# Designing a minibinder for an archaeal gelsolin-like protein

The target is a gelsolin-like domain-containing protein from Archaea.

Target sequence: MDKFSKEVNNLQGIILRNGQKVTVEEKNANELFSEGQCAVFVDNTKKEIFLWKGKKSHARDRFSAAHLAENLDKREFGGAGRIIQDAKRIKKTIASSEIEDIPQGILRSSGI

Starting binder sequence: DDDFDLDDFDDPFAREIRDMAIEYHRAELAGEALPSVVALMFDDFSPRQKRVGRRMFRSFLRRLRAAA

Modelled complex:
């Protein structure tokens, strides 16, 4: 019973905006899913990567986010992960998750 | 050096595809390009936009490679 309604997924994330890496710590859902930015969230338990591409985001950020998602899948999951881009699924998952920043060592290893 | 003239592309969609090709090409020059990234960049487009956009992307990328 508690596992269905109370289990909180721990996700790691990063925001990509205006060519900059922006932390996800202490941001609410509206700040995470701004249409002017991209974001990547990782569920290491389910081997799922959530790729958010805001409708007004810059091409640089869209490329950086997609590139990071592929690199994370390749390096962390051996290419066996799932990259999810459905905006409704991303928002629903994040709403029931605790989000922390992607470790810097992982970001450097992913070429971002 | 970039041969593309920004003023030749009044269509916002075309400009977005050009910018994507520029970023992909920069990754190619750095030995960091992953072909699968292209599919991820286009995933949120309509089927028509994917067909037109992929054609435009290849055209822009070909021009960028020729200019380098």
């Amino acid at each position: 019973m508690d596992k269905f309604s109370k289990e909180v997924n721990n996700l790691q994330g990063i925001i990509l905006r205006n060519g900059q890496k922006v932390t996800v710590e202490e941001k609410n859902a509206n700040e995470l899913f701004s249409e002017g930015q991209c974001a990547v969230f990782v569920d290491n338990t389910k081997k799922e990567i959530f790729l958010w591409k805001g409708k007004k985001s810059h091409a640089r950020d869209r490329f950086s986010a997609a590139h990071l998602a592929e690199n994370l899948d390749k390096r962390e999951f051996g290419g066996a992960g799932r990259i999810i881009q459905d905006a409704k699924r991303i928002k629903k998952t994040i709403a029931s998750s605790e989000i922390e920043d992607i470790p810097q060592g992982i970001l450097r290893s992913s070429g971002i | 050096d970039d041969d593309f003239d920004l003023d030749d592309f009044d269509d916002p969609f075309a400009r977005e595809i050009r910018d994507m090709a520029i970023e992909y090409h920069r990754a190619e020059l750095a030995g960091e390009a992953l072909p699968s990234v292209v599919a991820l960049m286009f995933d949120d487009f309509s089927p028509r936009q994917k067909r037109v956009g992929r054609r435009m992307f290849r055209s822009f990328l070909r021009r960028l490679r020729a200019a380098a």

All structures and changes in binding described here come from computation, not from measurement.

## Ser36His/Leu40Trp

What happens when the binder's second helix takes on two larger, aromatic side chains? Predicted binding is greatly reduced, and the starting design stays. Originally, Ser36 hydrogen-bonds to the target's Glu70, while Leu40 nestles against Leu51, Ala66, Glu70 and Ile83 and makes a backbone hydrogen bond to Lys53. The variant cannot be placed reliably on the target. Crowding is a plausible cause, though either change could be responsible.

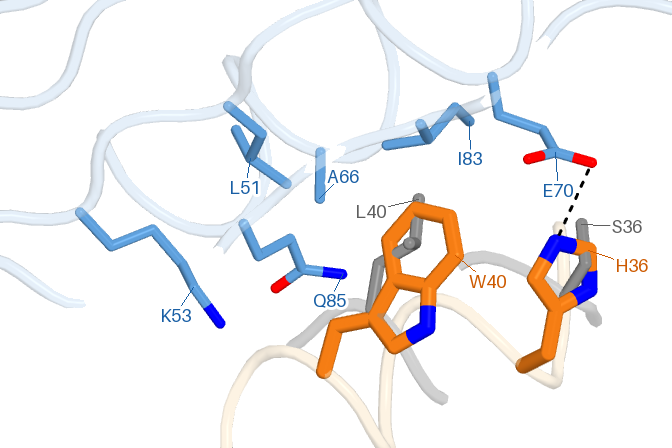
Ser36His/Leu40Trp near the target's Leu51, Ala66, Glu70 and Ile83, with old side chains gray, new ones orange and target residues blue. Each close-up shows one of several predicted models, with close polar atoms joined by dashes; a bond that most other predictions lack is treated as absent in the text.

## Met20Ala/Asp44Leu

How does the binder fare with alanine in its first helix and leucine in the loop after its second? It scores far below the starting design, and both changes are dropped. Met20 only grazes the target's Ala59, but Asp44 forms salt bridges with Lys53 and Arg62. Leucine cannot pair with those positive charges, which may be the greater loss, although the model finds no dependable binding position to check this against.

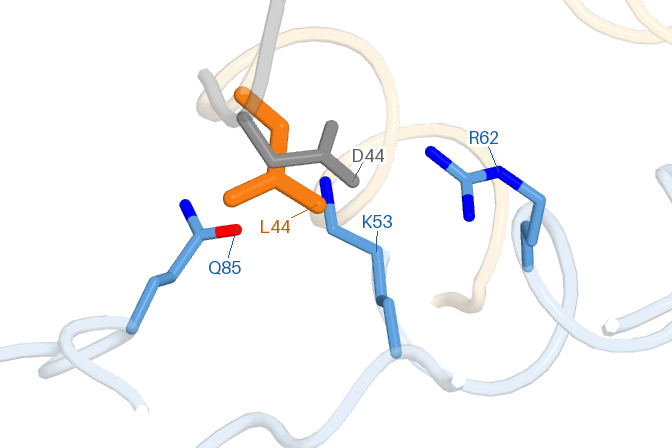
Asp44Leu, overlaid on the earlier design's pose, beside the target's Lys53 and Arg62.

## Asp43Tyr/Ser59Ala

What comes of a tyrosine in the second helix and an alanine in the third? The pair is predicted to stabilize the complex greatly, and this becomes the best design so far. Binder position 59 has no lasting contact with the target before or after. Position 43 lies against the target's Gln85 in both designs, but a tyrosine ring offers a broader surface than aspartate. That could explain the gain, though this step cannot separate it from alanine's tendency to favor a helix.

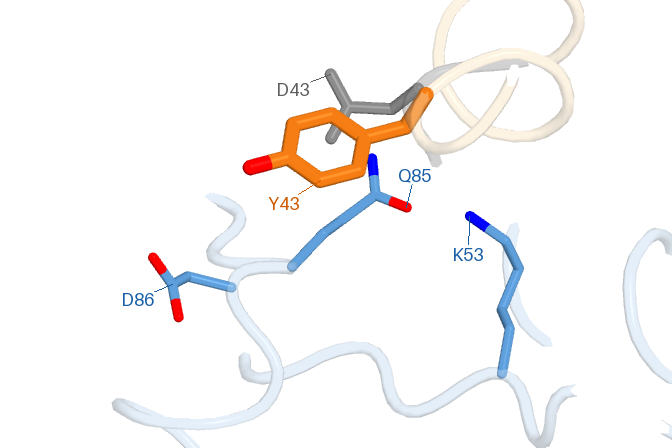
Asp43Tyr with the target's Lys53, Gln85 and Asp86.

## Ala39Glu/Gln49Glu

Does adding negative charge to the second and third helices make a difference? Predicted binding is essentially unchanged, so the glutamates are not kept. Neither binder position holds a steady contact with the target, with the old residue or the new. The added charges apparently have no partner to attract or repel.

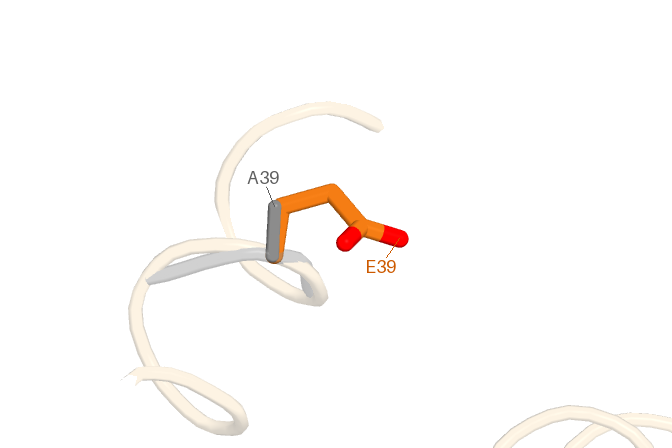
Ala39Glu, with no target residue near enough to be drawn.

## Leu34Asp

And a negative charge in the loop leading into the second helix? The variant scores about level with the best design so far, which stays in place. Leu34 rests against the target's His67, Glu70 and Lys74. Aspartate trades that packing for a salt bridge to Lys74, but it also sits near the like-charged Glu70, and the binder's Ser36 loses its hydrogen bond to that glutamate. The gain and the losses seem to cancel.

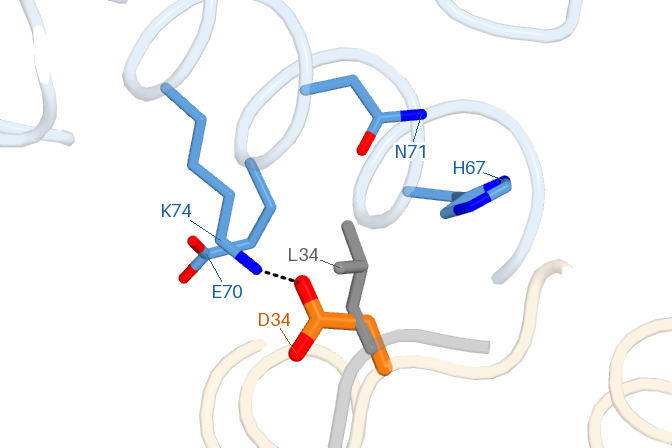
Leu34Asp among the target's His67, Glu70, Asn71 and Lys74.

## Glu16Gln/Leu40Asn

What do amide side chains in the first and second helices do? The modelled interaction gets much weaker, and neither is adopted. The binder's Glu16 has a salt bridge to the target's Arg62, whereas neutral Gln16 only brushes Ser57, Ala59 and Arg62. Asn40 keeps the backbone bond to Lys53 and hydrogen-bonds to Glu70 and Gln85, but gives up leucine's nonpolar packing. The binder's Asp44 also picks up a salt bridge to Arg62. These new polar contacts apparently cannot repay the combined losses.

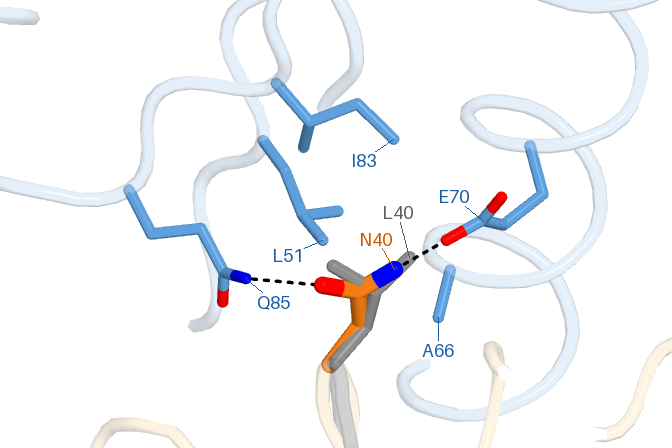
Leu40Asn with the target's Leu51, Ala66, Glu70, Ile83 and Gln85.

## Glu23Asn/Leu40Gly

What if a side chain is shortened in the first helix and removed in the second? This is predicted to destabilize the complex severely, and the pair is discarded. The binder's Glu23 lies along the target's Arg60 and Phe63, and Leu40 covers the patch around Ala66 and Ile83. The variant's placement is too uncertain to read contacts from. Asparagine has less reach, while glycine would leave the patch bare and may loosen the helix, so both could contribute.

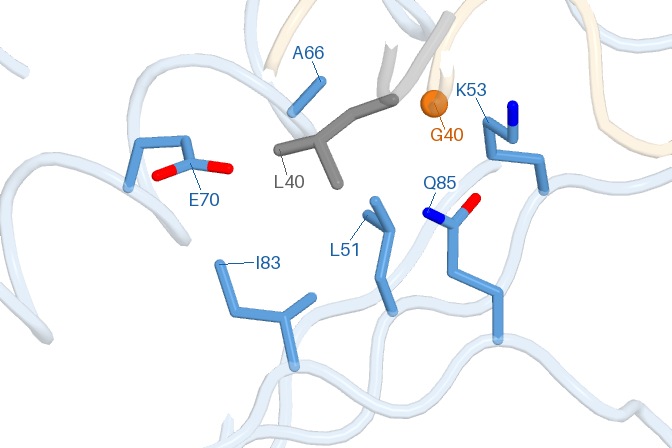
Leu40Gly near the target's Leu51, Ala66, Glu70 and Ile83.

## Met41Ser

How does a small polar residue do at position 41 of the second helix? Predicted binding falls sharply, so methionine stays. Met41 presses against the target's Arg62 and Phe63, while serine makes only glancing contact with these, Lys53 and Ala66. The binder's neighboring Leu40 also loses touch with Leu51. Since this is a single change, it suggests that position 41 needs enough nonpolar bulk to reach the target's helix.

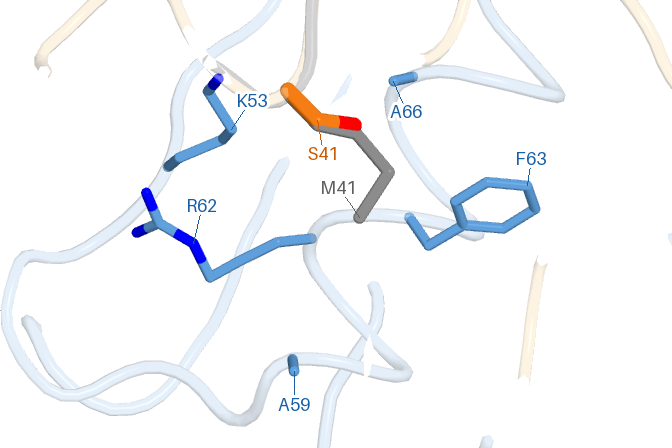
Met41Ser facing the target's Lys53, Arg62, Phe63 and Ala66.

## Leu40Met

Can one hydrophobic residue stand in for another at position 40? The methionine variant scores below the best design so far and is set aside. Met40 meets the same target residues as leucine, namely Leu51, Ala66, Glu70 and Ile83, and keeps the backbone bond to Lys53. The contacts therefore do not explain the drop. Leucine's branched shape may fit more closely, or the more flexible methionine may cost more to hold still.

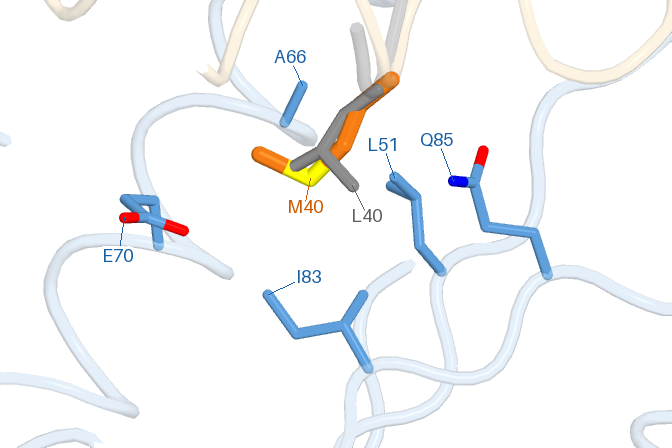
Leu40Met against the target's Leu51, Ala66, Glu70 and Ile83.

## Tyr43Thr

What does threonine do in place of the binder's tyrosine? The modelled interaction gets far weaker, and Tyr43 remains. Threonine still touches the target's Gln85 and even adds a hydrogen bond to it. An exposed hydrogen bond often earns little, because water offers the same partnership, and here it seems a poor exchange for the ring's broad surface.

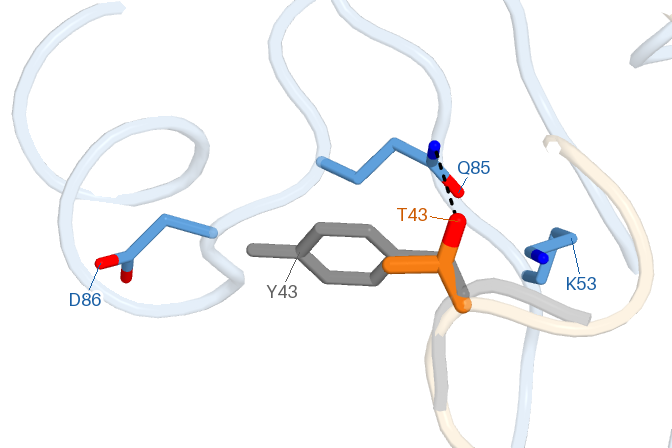
Tyr43Thr beside the target's Lys53, Gln85 and Asp86.

## Val37Leu

What is the effect of one extra carbon at position 37 in the second helix? Predicted binding is reduced, so valine is retained. Both residues sit among the target's Phe63, Ala66, His67 and Glu70, but with leucine here the binder's Leu40 no longer reaches Leu51. Valine may already fill the space, so that a longer side chain nudges the helix out of its seat.

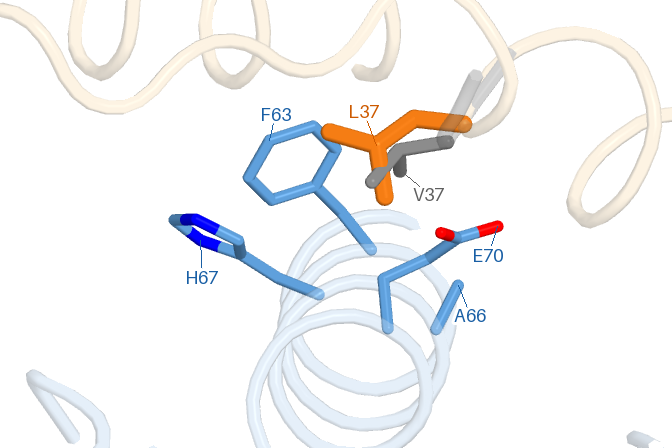
Val37Leu among the target's Phe63, Ala66, His67 and Glu70.

## Tyr43Gln

How does glutamine, longer than threonine, compare with tyrosine at position 43? It scores far below, and tyrosine again stays. Gln43 lies against the target's Gln85 and adds a hydrogen bond to it, while the binder's Leu40 slips away from Leu51. Aspartate, threonine and glutamine all reach Gln85, yet designs carrying them trail the tyrosine version. The likeliest reading is that the large, flat ring is what counts.

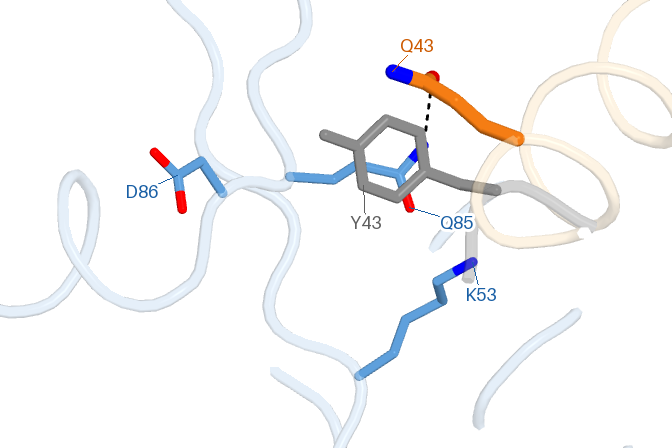
Tyr43Gln with the target's Lys53, Gln85 and Asp86.

## Met20Leu/Ser36Ala

What follows from leucine in the first helix and alanine in the second? Predicted binding is improved, and both changes join the best design so far. Met20 only skims the target's Ala59 and Phe63, whereas Leu20 settles against Ala59. Ala36 replaces serine's hydrogen bond to Glu70 with simple packing. Firmer nonpolar contact or a steadier helix could be at work, and neither change can be credited alone. The binder's Leu40 loses contact with Leu51 and Glu70, so those contacts appear dispensable, which cautions against blaming earlier drops on Leu51 alone.

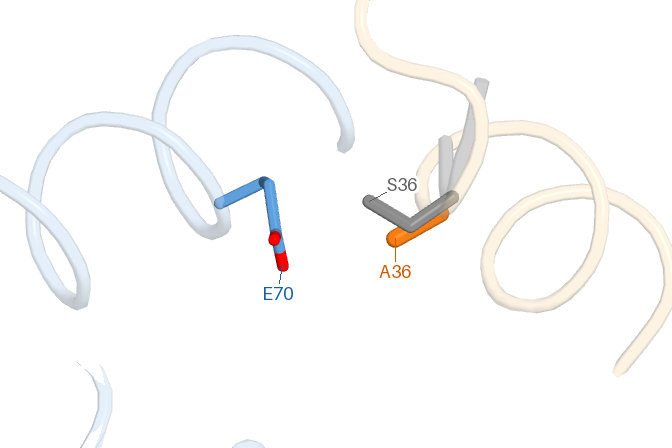
Ser36Ala next to the target's Glu70.

## Met41Leu

Does swapping methionine for leucine matter at position 41? It is predicted to stabilize the complex, and Leu41 is carried forward. In the preceding design, Met41 leans only on the target's Phe63, while leucine engages Arg62, Phe63 and Ala66. Its branched, nonpolar end seems to fill this site more fully than either methionine or the small serine.

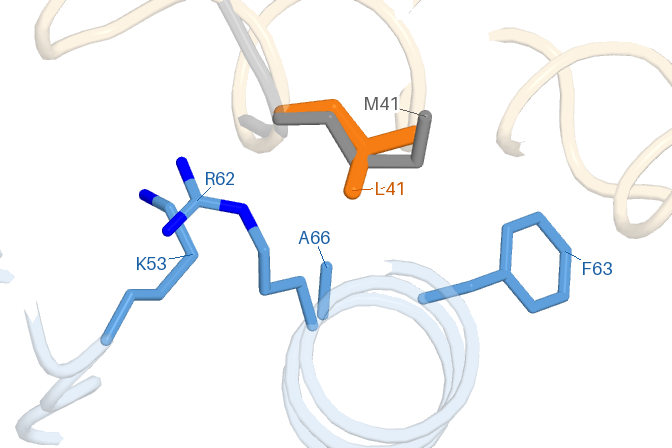
Met41Leu with the target's Lys53, Arg62, Phe63 and Ala66.

## Leu34Asp/Leu41Asp

What happens when two of the binder's leucines become aspartates? The modelled interaction gets much weaker, and the leucines stay. Leu34 lies against the target's His67, Glu70 and Asn71, and Leu41 against Arg62, Phe63 and Ala66. With the aspartates, no trustworthy arrangement of the complex emerges. Leu34Asp alone made little difference in an earlier design, so suspicion falls on Leu41Asp, which would force a charge against a largely nonpolar surface.

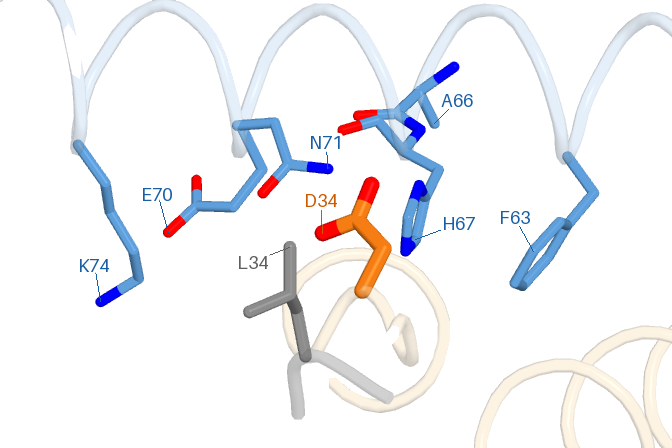
Leu34Asp, overlaid on the earlier design's pose, near the target's His67, Glu70, Asn71 and Lys74.

## Glu16Trp/Leu41Phe

How do aromatic rings fare at positions 16 and 41? The pair scores far below the best design so far and is not kept. Trp16 lies against the target's Arg62 but cannot form glutamate's salt bridge. Phe41 keeps Phe63 and Ala66 and adds a backbone hydrogen bond to Lys53, yet loses Arg62. The binder's Leu40 regains Leu51, without rescuing the result. The missing charge, an ill-fitting ring or both may be responsible.

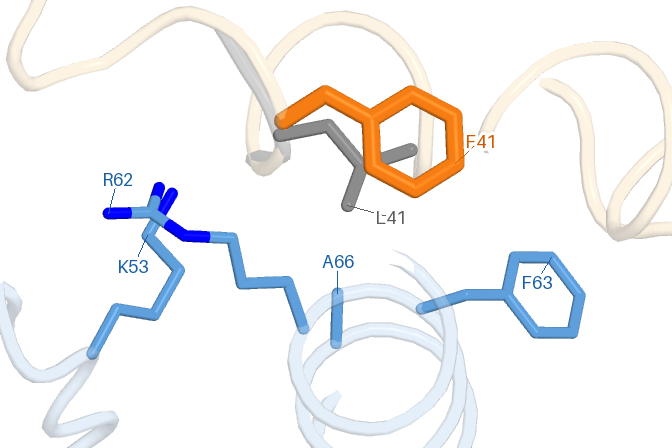
Leu41Phe facing the target's Lys53, Arg62, Phe63 and Ala66.

## Leu34Tyr/Val37Tyr

What about tyrosines at positions 34 and 37? Predicted binding is greatly reduced, and both are dropped. Tyr34 gives up leucine's packing with the target's His67, Glu70 and Asn71 and merely grazes Lys74. Tyr37 stays against Phe63, His67 and Glu70 and hydrogen-bonds to His67, but loses Ala66. The binder also loses Glu32's backbone bond to His67 and Ala36's contact with Glu70. The rings probably push this stretch away from the target, consistent with the drop seen for Val37Leu.

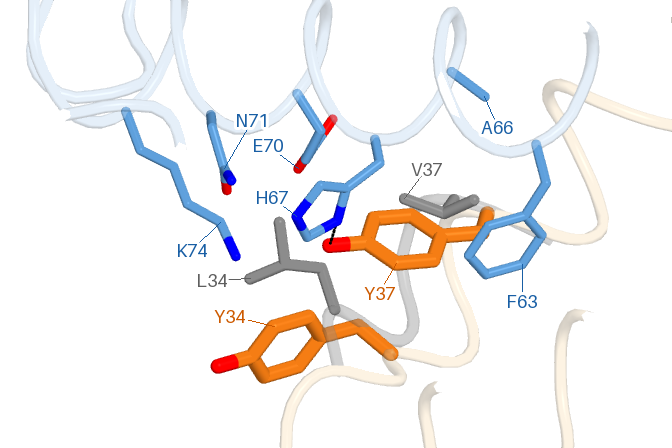
Leu34Tyr/Val37Tyr with the target's Phe63, Ala66, His67, Glu70, Asn71 and Lys74.

## What this target wants from a binder

The best design overall carries Met20Leu/Ser36Ala/Met41Leu/Asp43Tyr/Ser59Ala. Its predicted binding is far better than the starting design's, and its interface is modelled with confidence.

Final binder sequence: DDDFDLDDFDDPFAREIRDLAIEYHRAELAGEALPAVVALLFYDFSPRQKRVGRRMFRAFLRRLRAAA

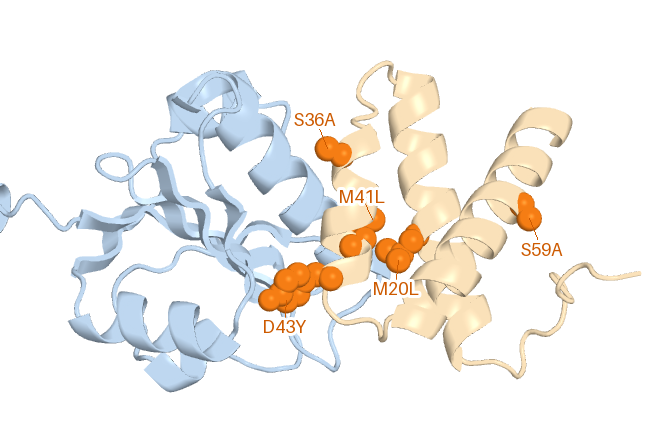
The final complex, with the target pale blue, the binder pale orange and side chains that differ from the start as orange spheres.

The predictions favor a closely fitted, nonpolar face on the binder's second helix. This means a compact valine at 37 among the target's Phe63, Ala66, His67 and Glu70, leucine at 40 over Ala66 and Ile83, and leucine at 41 against Arg62, Phe63 and Ala66. At 43, they favor tyrosine's broad ring against the target's Gln85.

The binder's first helix also covers the target's Phe63, using Glu23, Tyr24 and Ala27. Leu20 against the target's Ala59 and Ala36 against its Glu70 are favored as a pair. Acidic residues at binder positions 16 and 44, which meet the target's Arg62 and Lys53, look worth keeping, though each was only replaced alongside another change. Binder position 34 tolerates aspartate, and 39 and 49 tolerate glutamate.

The predictions argue against enlarging position 37, putting methionine at 40 or shrinking 41, and every variant with an aromatic ring at one of these positions fares poorly. Above all, they disfavor trading well-fitted packing at 40, 41 or 43 for polar side chains, even when the trade brings a new hydrogen bond.